The target is a STAS/SEC14 domain-containing protein from Hymenobacter.

Target sequence: MLLNVNTDPKDNSTCTLLYNEDEQWLTTVWKGYVDPLEAREGAEAYLLYAVQQPCALLLNDNSGLRGPWFDSLDWLNDVWAPQARRMGLRYVAHIIQADRHDDTISSHPLQQLPFELQIFREVEEAKQWLRQCRRQTT

Starting antibody Fv, numbered sequentially along each chain: VH: EVKLLESGGGLVQPGGSQKLSCAASGFTFSEYLMSWVRQAPGKGLEWIGEIFPDDGSTNYTPSLKDKFIISRDNAKNTLYLQMSKVRSEDTALYYCARTDKLKLLYWGQGTTLTVSS VL: DIVMTQAAFSNPVTLGTSASISCRSSKSLTLLNKIDLLYWYLQKPGQSPQLLIYQNSILASGVPDRFSSSGSGTDFTLRISRVEAEDVGVYYCAQNLRDPLTFGGGTKLEIK

Structure prediction before any mutation:
Amino acid sequence: MLLNVNTDPKDNSTCTLLYNEDEQWLTTVWKGYVDPLEAREGAEAYLLYAVQQPCALLLNDNSGLRGPWFDSLDWLNDVWAPQARRMGLRYVAHIIQADRHDDTISSHPLQQLPFELQIFREVEEAKQWLRQCRRQTT
Amino acid sequence: EVKLLESGGGLVQPGGSQKLSCAASGFTFSEYLMSWVRQAPGKGLEWIGEIFPDDGSTNYTPSLKDKFIISRDNAKNTLYLQMSKVRSEDTALYYCARTDKLKLLYWGQGTTLTVSS
Amino acid sequence: DIVMTQAAFSNPVTLGTSASISCRSSKSLTLLNKIDLLYWYLQKPGQSPQLLIYQNSILASGVPDRFSSSGSGTDFTLRISRVEAEDVGVYYCAQNLRDPLTFGGGTKLEIK
Repeated sequence: MLLNVNTDPKDNSTCTLLYNEDEQWLTTVWKGYVDPLEAREGAEAYLLYAVQQPCALLLNDNSGLRGPWFDSLDWLNDVWAPQARRMGLRYVAHIIQADRHDDTISSHPLQQLPFELQIFREVEEAKQWLRQCRRQTT
Repeated sequence: EVKLLESGGGLVQPGGSQKLSCAASGFTFSEYLMSWVRQAPGKGLEWIGEIFPDDGSTNYTPSLKDKFIISRDNAKNTLYLQMSKVRSEDTALYYCARTDKLKLLYWGQGTTLTVSS
Repeated sequence: DIVMTQAAFSNPVTLGTSASISCRSSKSLTLLNKIDLLYWYLQKPGQSPQLLIYQNSILASGVPDRFSSSGSGTDFTLRISRVEAEDVGVYYCAQNLRDPLTFGGGTKLEIK
């Protein structure tokens, strides 16, 4: 179920927010060149939706992402993570950019997050981990 | 109906310890994020912190984090606030509140802690 | 910490007229220019606080539509049309954008 699409009209990069009804998780899919402002706008779209419908599981898919995305963890740690946790988020599977060894999440020291985050290169590994997490939440 | 009832207040000497309770009824306590808020006499509201229903993790106002311990017993539908090394500025009315979607929707009537000089 | 600032007293109002209560935050409370994480609470004399408005725009259940809130970013105004005697109390704004959750100092509504 498509919930939101942020599109940059200049280069058609996107952040797509989906609810996967079969897997019972939210998915954020990033495509194209995404700069820090666009990254923040996509993350804020998640918060706007989750206020109305809590979900414990998020698949964040950066595999089609180019560009810097977030350039630091400050806003994510100080604003996004606490709010997402209060909305019911408990598990995040983060799929890194295919064109990089690391991204902002994987290249910085992990902070004490209010939820569990795991990093993957492959979508199917991320999904299998989320299925295990879902069994723990039900 | 949602009900929250605080207890355990009273007179405490400076440097002492106290534990406040909040009895919850009318909802599934184990599913809700709970908060403590205090109000010093003639002053405004101050959020102390919160405790999550699923793993019991806590989050505090940073200047208060070493004074208070929030805990919960989901089997007893009870929220707790443990205080240590109390001072006169901790004299206040202490409320528990249920958090619904980022807002403090239901509040108890409060219990008064008085720290004698 | 985000500081929320309110005057301690409103201008006294006559029953049946409008009142306005201002709130200012030290940082913008706006997400994506779409919503403001700004909340209004009322504490009536001798009572615990009650939520009036959340996200600067949504009335809590049971709150009459003569209450409204306007503004965005850092400057917000609670408006009460047709003030009634039951509206007497202290009004607090609060933010829940950044930890810790913080309240304004409260504004006492007075009736002439």

All structures and outcomes here come from a structure prediction model rather than from measurement, and real binding may differ.

## VH S57D

VH S57, in CDR-H2, only grazes target R85. Does an aspartate beside that arginine improve on the starting design, our first incumbent?

Prediction: The mutant is a poorer predicted binder and is dropped. D57 makes no lasting contact with the target. VH D54 and D55 already pair with R85, so a third carboxylate may simply crowd like charges together.

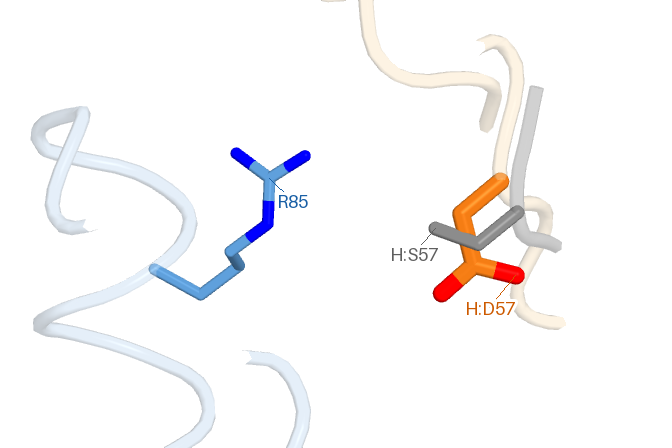
VH S57D near target R85, with the old side chain gray, the new one orange and target residues blue. Dashes in these pictures mark polar contacts in a single prediction; the text counts only contacts that most of the models share.

## VL N33P

VL N33, in CDR-L1, has no stable contact with the target. What happens when it becomes proline?

Prediction: The calculation favors this mutant, which becomes the incumbent. P33 only brushes target E44, but its neighbors shift. VL L31 moves from target E44 to L47, and VL L32 loses its packing on target E41 and its backbone hydrogen bond to E44. Proline restricts the backbone, so the benefit probably lies in the shape of the loop.

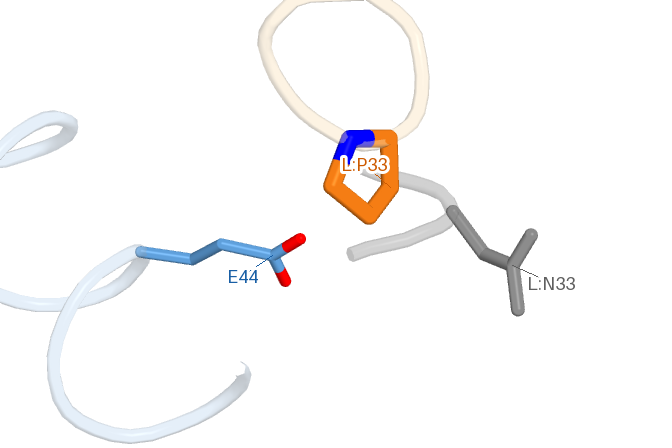
VL N33P beside target E44.

## VH F52I and L102Y, VL L32F and N96E

VH F52 lies against target R85 and R86, and VH L102 against R86. VL L32 rests on target E44 and L48, while the backbone of VL N96 hydrogen-bonds to target Q83. How does the design fare with all four substituted?

Prediction: It is a far poorer predicted binder. The model cannot place the antibody reliably, so there are no new contacts to interpret and no single substitution to blame.

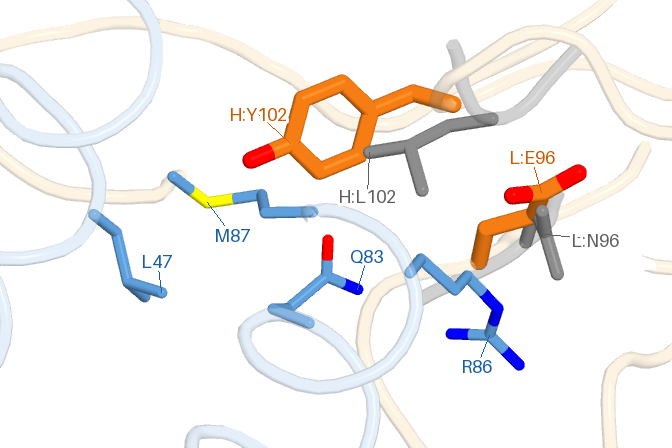
VH L102Y and VL N96E, with target L47, Q83, R86 and M87.

## VH N59T

VH N59, in CDR-H2, makes glancing contact with target R86. Does threonine make a difference?

Prediction: The calculation rates the two about equally, and the incumbent stays. T59 has no persistent target contact, which suggests that the asparagine's light touch contributes little.

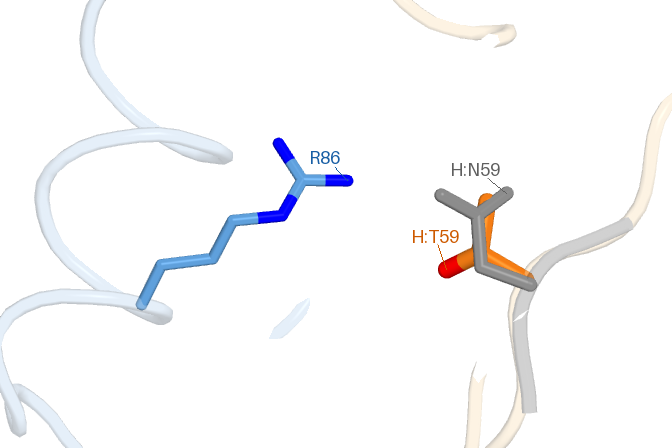
VH N59T near target R86.

## VH D54N and L102I, VL L31I and L32I

VH D54 forms salt bridges with target R85 and R90. The three leucines pack against the target: VH L102 on R86, VL L31 on L47, and VL L32 on E44 and L48. What do four substitutions that preserve size do?

Prediction: This mutant is strongly disfavored by the calculation and has no dependable binding pose. Asparagine removes a charge, and isoleucine branches closer to the backbone than leucine does. Either kind of change could matter, but their effects cannot be separated here.

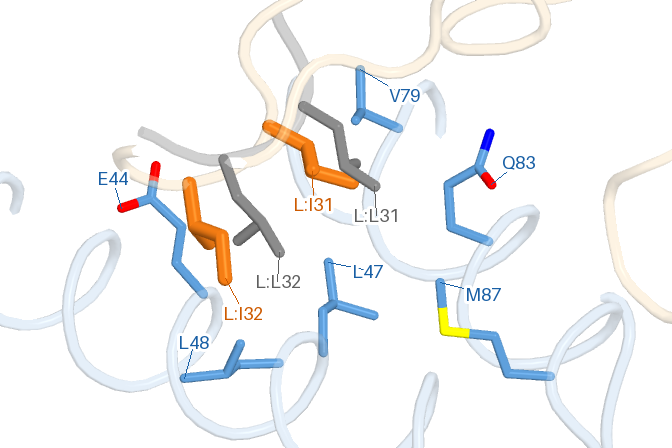
VL L31I and L32I, with target residues including E44, L47 and L48.

## VH E50Q

VH E50, in CDR-H2, forms a salt bridge with target R86. How does its neutral counterpart compare?

Prediction: Glutamine gives a poorer predicted binder. Q50 hardly reaches R86, and VH L33 stops packing on that arginine. New hydrogen bonds from VL N96 to R86 evidently do not compensate. Since the side chain keeps nearly the same shape, the lost charge is the likely cause.

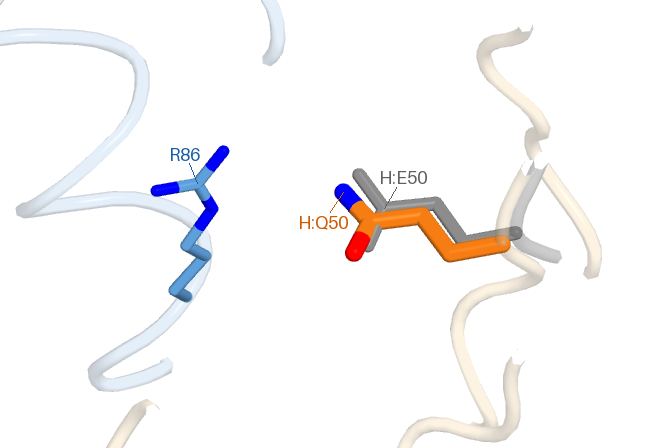
VH E50Q beside target R86.

## VL P33T

The incumbent's VL P33 lightly touches target E44. What does threonine, with its hydroxyl and backbone NH, do in its place?

Prediction: The mutant is disfavored, so proline stays. T33 does gain a backbone hydrogen bond to target E44 and packing on L48. However, VL L31 slips from target L47 back to E44, and VL L32 trades target L48 for target L37. The loop arrangement that proline supports seems to matter more than direct contacts from this position.

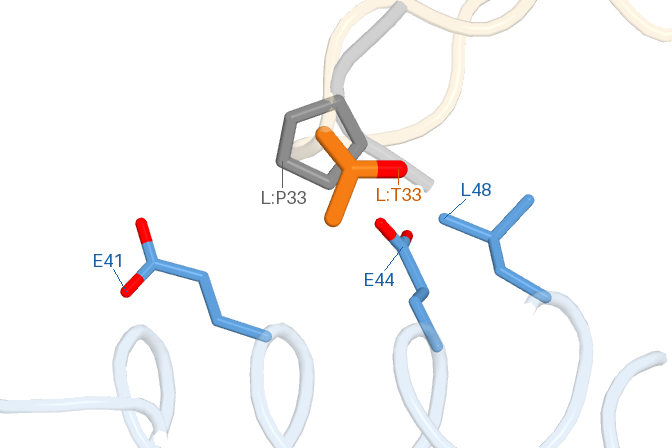
VL P33T with target E41, E44 and L48, the old binder overlaid on the new pose.

## VH E50W and F52Q, VL N96Y and L97V

VH E50 pairs with target R86, and VH F52 covers R85 and R86. In CDR-L3, VL N96 and L97 both make backbone hydrogen bonds to target Q83, and L97 also packs on target V79. What follows from replacing all four?

Prediction: The result is a much poorer predicted binder. W50 has no stable target contact, Q52 packs and hydrogen-bonds only at R85, and V97 merely skims the surface. Y96 keeps its bond to Q83 and packs on R86, and CDR-H3 gains backbone bonds to that arginine. Yet R86 loses its salt bridges to both VH E50 and VL D99, a plausible part of the cost.

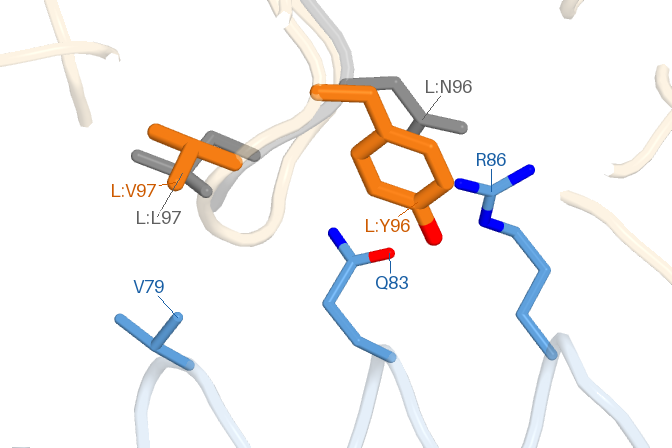
VL L97V and N96Y, with target V79, Q83 and R86.

## VL L31N

VL L31 sits against target L47. How does a polar side chain of similar size fare there?

Prediction: The calculation strongly disfavors it, and no reliable pose emerges. This time the effect belongs to one substitution. An amide is probably a bad match for the hydrophobic surface around L47, which suggests that L31 helps anchor the antibody.

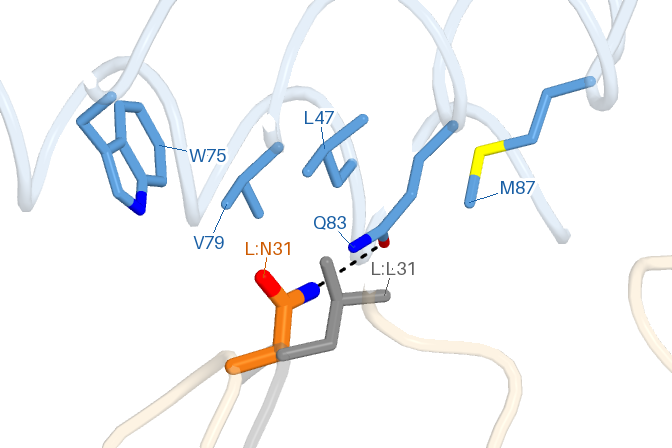
VL L31N, with target L47, W75, V79, Q83 and M87.

## VL L32F, P33K, N96G and L101Y

VL L32 packs on target E44 and L48, and VL P33 grazes E44. VL N96 bonds to target Q83 through its backbone, while VL L101 has no regular target contact. Where do these four substitutions leave the design?

Prediction: It is about as good a predicted binder as the incumbent, which is retained. F32 adds packing on target E41 and a backbone bond to E44, and K33 forms a salt bridge with E41. G96 keeps the bond to Q83, and Y101 packs on and hydrogen-bonds to target R86. These gains may be offset by the loss of proline, though the contacts do not settle it.

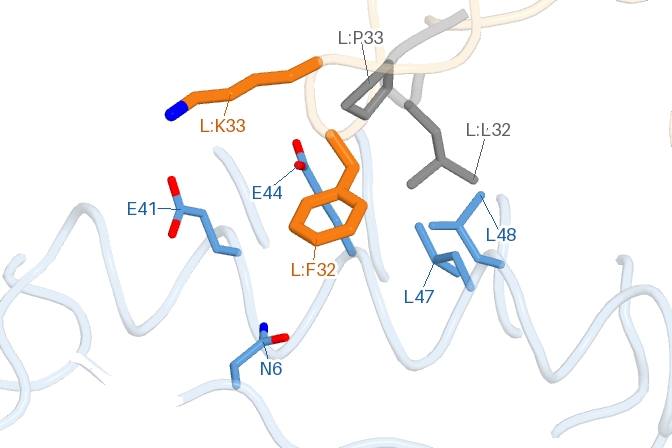
VL L32F and P33K, with target residues including E41, E44 and L48.

## VH L33I, VL T30V, N96G and D99N

VH L33, in CDR-H1, packs on target R86, and VL D99 forms a salt bridge with the same arginine. VL N96 has its backbone bond to target Q83, and VL T30 makes no sustained target contact. What is the combined effect?

Prediction: This mutant is a better predicted binder, and all four substitutions enter the incumbent. I33 still packs on R86, G96 still bonds to Q83, and V30 stays clear of the target. N99 holds R86 with a hydrogen bond, so a charge is dispensable there in this combination. The contacts do not explain the gain, and no one substitution can be credited.

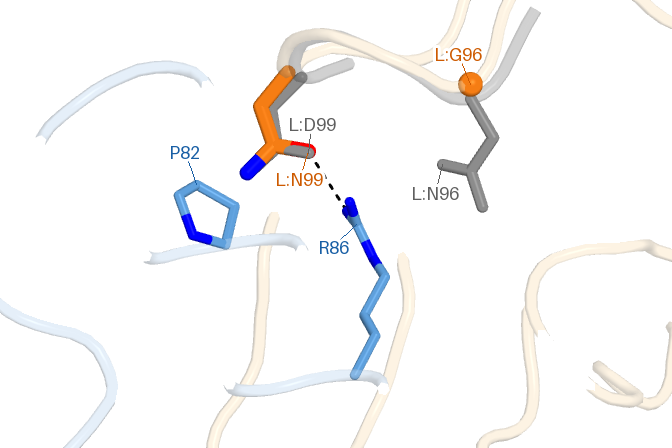
VL N96G and D99N, with target P82 and R86.

## VH F52L

The ring of VH F52 lies against both target R85 and R86. Can leucine do the same job?

Prediction: Leucine is disfavored by the calculation. L52 packs on R85 alone, and nearby VH D54 loses its salt bridge with target R90. A broad aromatic face probably spans two arginines better than a smaller, branched side chain can.

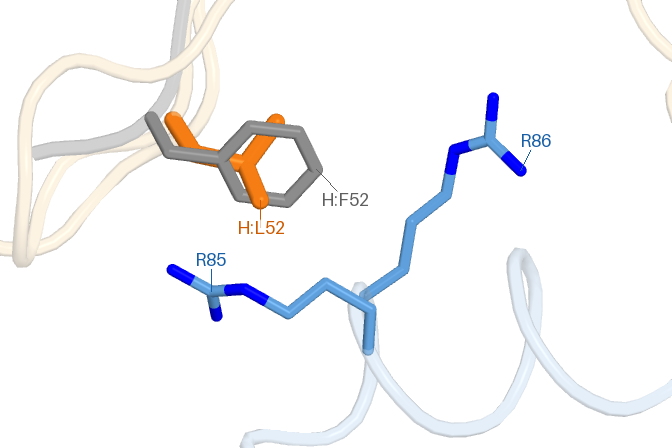
VH F52L, with target R85 and R86.

## VH F52L and L102V, VL R98E and L101I

VH F52 contacts target R85 and R86, VH L102 packs on R86, and VL L101 just touches it. VL R98 forms a salt bridge with target D78 and packs on V79. What happens when three more substitutions accompany F52L?

Prediction: Together they make a far poorer predicted binder. L52 again reaches only R85, while V102 and I101 keep much the same contacts as the leucines they replace. E98 still packs on V79 but puts a negative charge close to D78. That repulsion plausibly adds to the cost of F52L, although it is not tested alone.

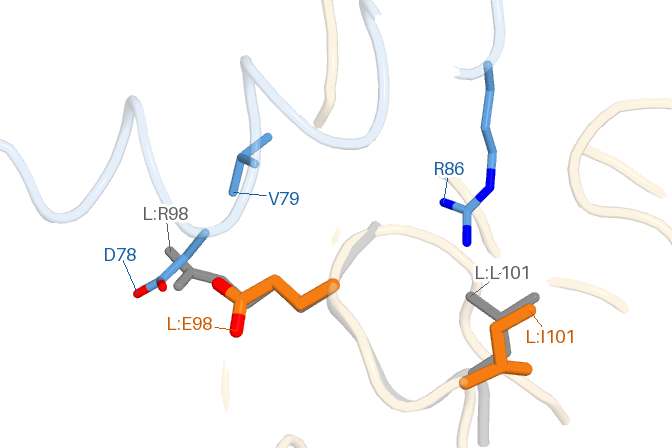
VL R98E and L101I, with target D78, V79 and R86.

## VH D54R, VL P33Y, L37Y and N99S

VH D54 pairs with target R85 and R90, and VL N99 hydrogen-bonds to target R86. VL P33 and VL L37 lightly touch target E44 and Q83, respectively. How does this set compare with the incumbent?

Prediction: The calculation heavily disfavors it and finds no convincing placement for the antibody. An arginine facing R85 and R90 would be expected to repel them, but the other three substitutions may share the responsibility.

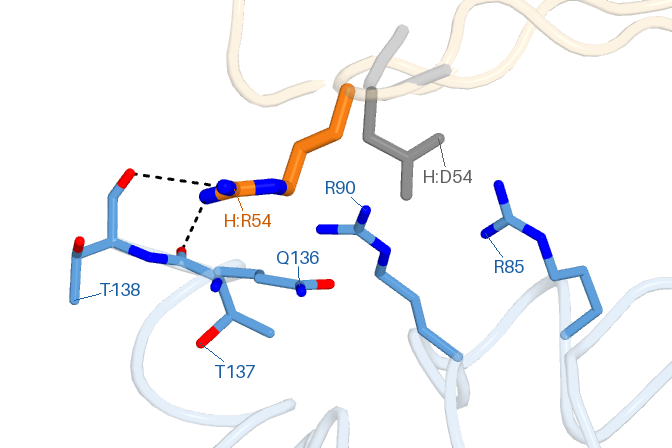
VH D54R, with target residues including R85 and R90.

## VL L32A

In the incumbent, VL L32 packs on target E44, L47 and L48. What does trimming it to a methyl group do?

Prediction: Alanine makes a better predicted binder and is carried forward. A32 gives up L47 but keeps E44 and L48, while VL P33 now packs on E44 and VL I35 on L48. The smaller side chain may let CDR-L1 as a whole settle closer to the target helix.

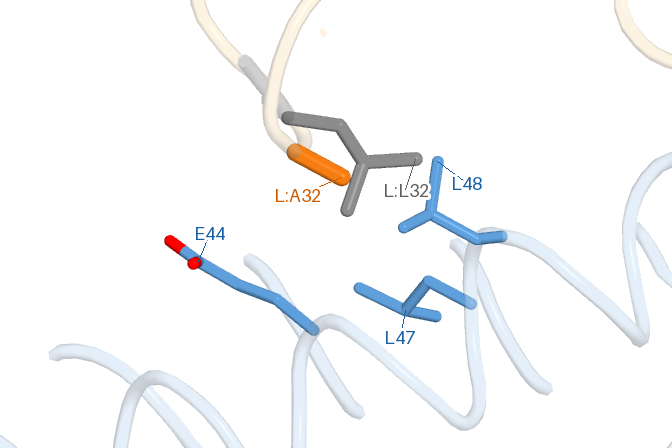
VL L32A, with target E44, L47 and L48.

## VL L31Y

VL L31 now packs on target L47 and Q83. How does tyrosine fare here?

Prediction: The calculation shows no clear preference, so leucine remains. Y31 keeps both contacts, reaches target V51 and hydrogen-bonds to the backbone of L47. Elsewhere, VH S57 and K101 gain hydrogen bonds, while VH L102, VL A32 and VL L37 each lose some packing. Unlike asparagine, tyrosine offers a large nonpolar surface, which probably explains why it is tolerated.

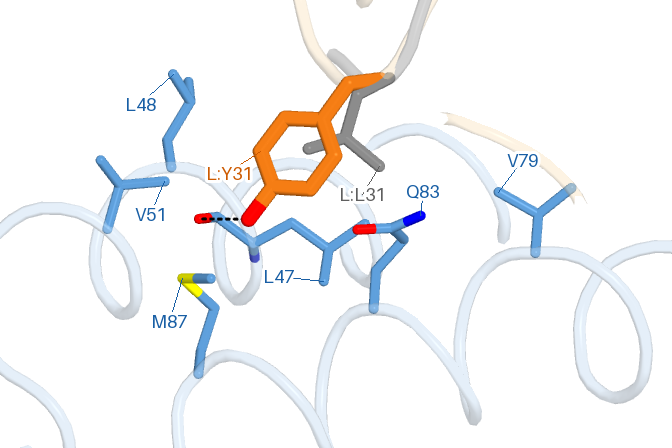
VL L31Y, with target residues including L47, V51 and Q83.

## VH L102Y

VH L102, in CDR-H3, packs on target R86 and M87. What does tyrosine do at this position, with no other substitution?

Prediction: The mutant is a poorer predicted binder, and the incumbent stands. Y102 leaves both partners and rests on target V51. The ring may be too bulky for the space that leucine fills.

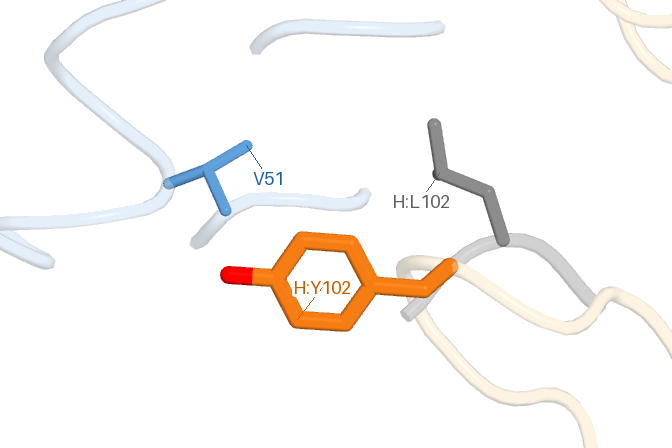
VH L102Y and target V51, the old binder overlaid on the new pose.

## What this target wants

The best design overall is the VL L32A mutant, which also carries VH L33I and VL T30V, N33P, N96G and D99N. It is a far better predicted binder than the starting antibody, with a confidently modelled interface.

Final sequences: VH: EVKLLESGGGLVQPGGSQKLSCAASGFTFSEYIMSWVRQAPGKGLEWIGEIFPDDGSTNYTPSLKDKFIISRDNAKNTLYLQMSKVRSEDTALYYCARTDKLKLLYWGQGTTLTVSS VL: DIVMTQAAFSNPVTLGTSASISCRSSKSLVLAPKIDLLYWYLQKPGQSPQLLIYQNSILASGVPDRFSSSGSGTDFTLRISRVEAEDVGVYYCAQGLRNPLTFGGGTKLEIK

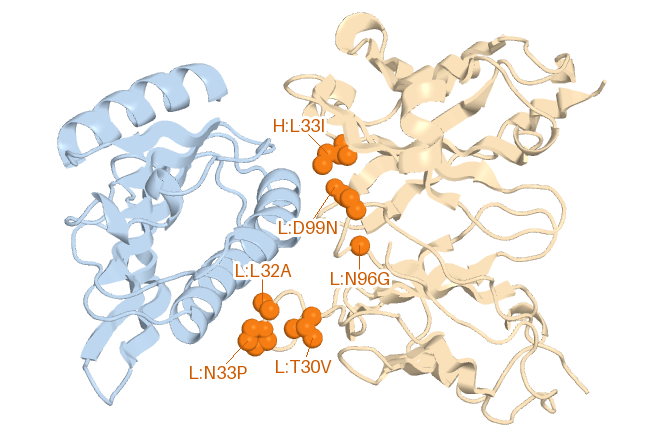
The final complex, with the target pale blue, the binder pale orange and side chains that differ from the start as orange spheres.

Around target R85, R86 and R90, the predictions favor well-placed acids backed by nonpolar packing. VH E50 pairs with R86, VH D54 with R85 and R90, and VH D55 with R85. The aromatic VH F52 spans R85 and R86, while VH I33 and L102 pack on R86 and VL N99 hydrogen-bonds to it. Single substitutions support keeping the charge at VH 50, the ring at VH 52 and leucine rather than tyrosine at VH 102.

Along target E44, L47 and L48, the calculation favors a compact, largely hydrophobic CDR-L1: leucine or tyrosine at VL 31, alanine at VL 32 and proline at VL 33, with VL I35 resting on L48. In CDR-L3, VL G96 and L97 hold target Q83 through their backbones, and VL R98 supplies a positive charge for target D78.

The predictions argue against a small polar residue at VL 31 and an extra acid at VH 57. Charge reversals at VH 54 and VL 98 also look unfavorable, though they appear only alongside other substitutions. Added contacts do not by themselves make a better predicted binder here, and the favored designs preserve the hold on both the arginine cluster and the hydrophobic patch.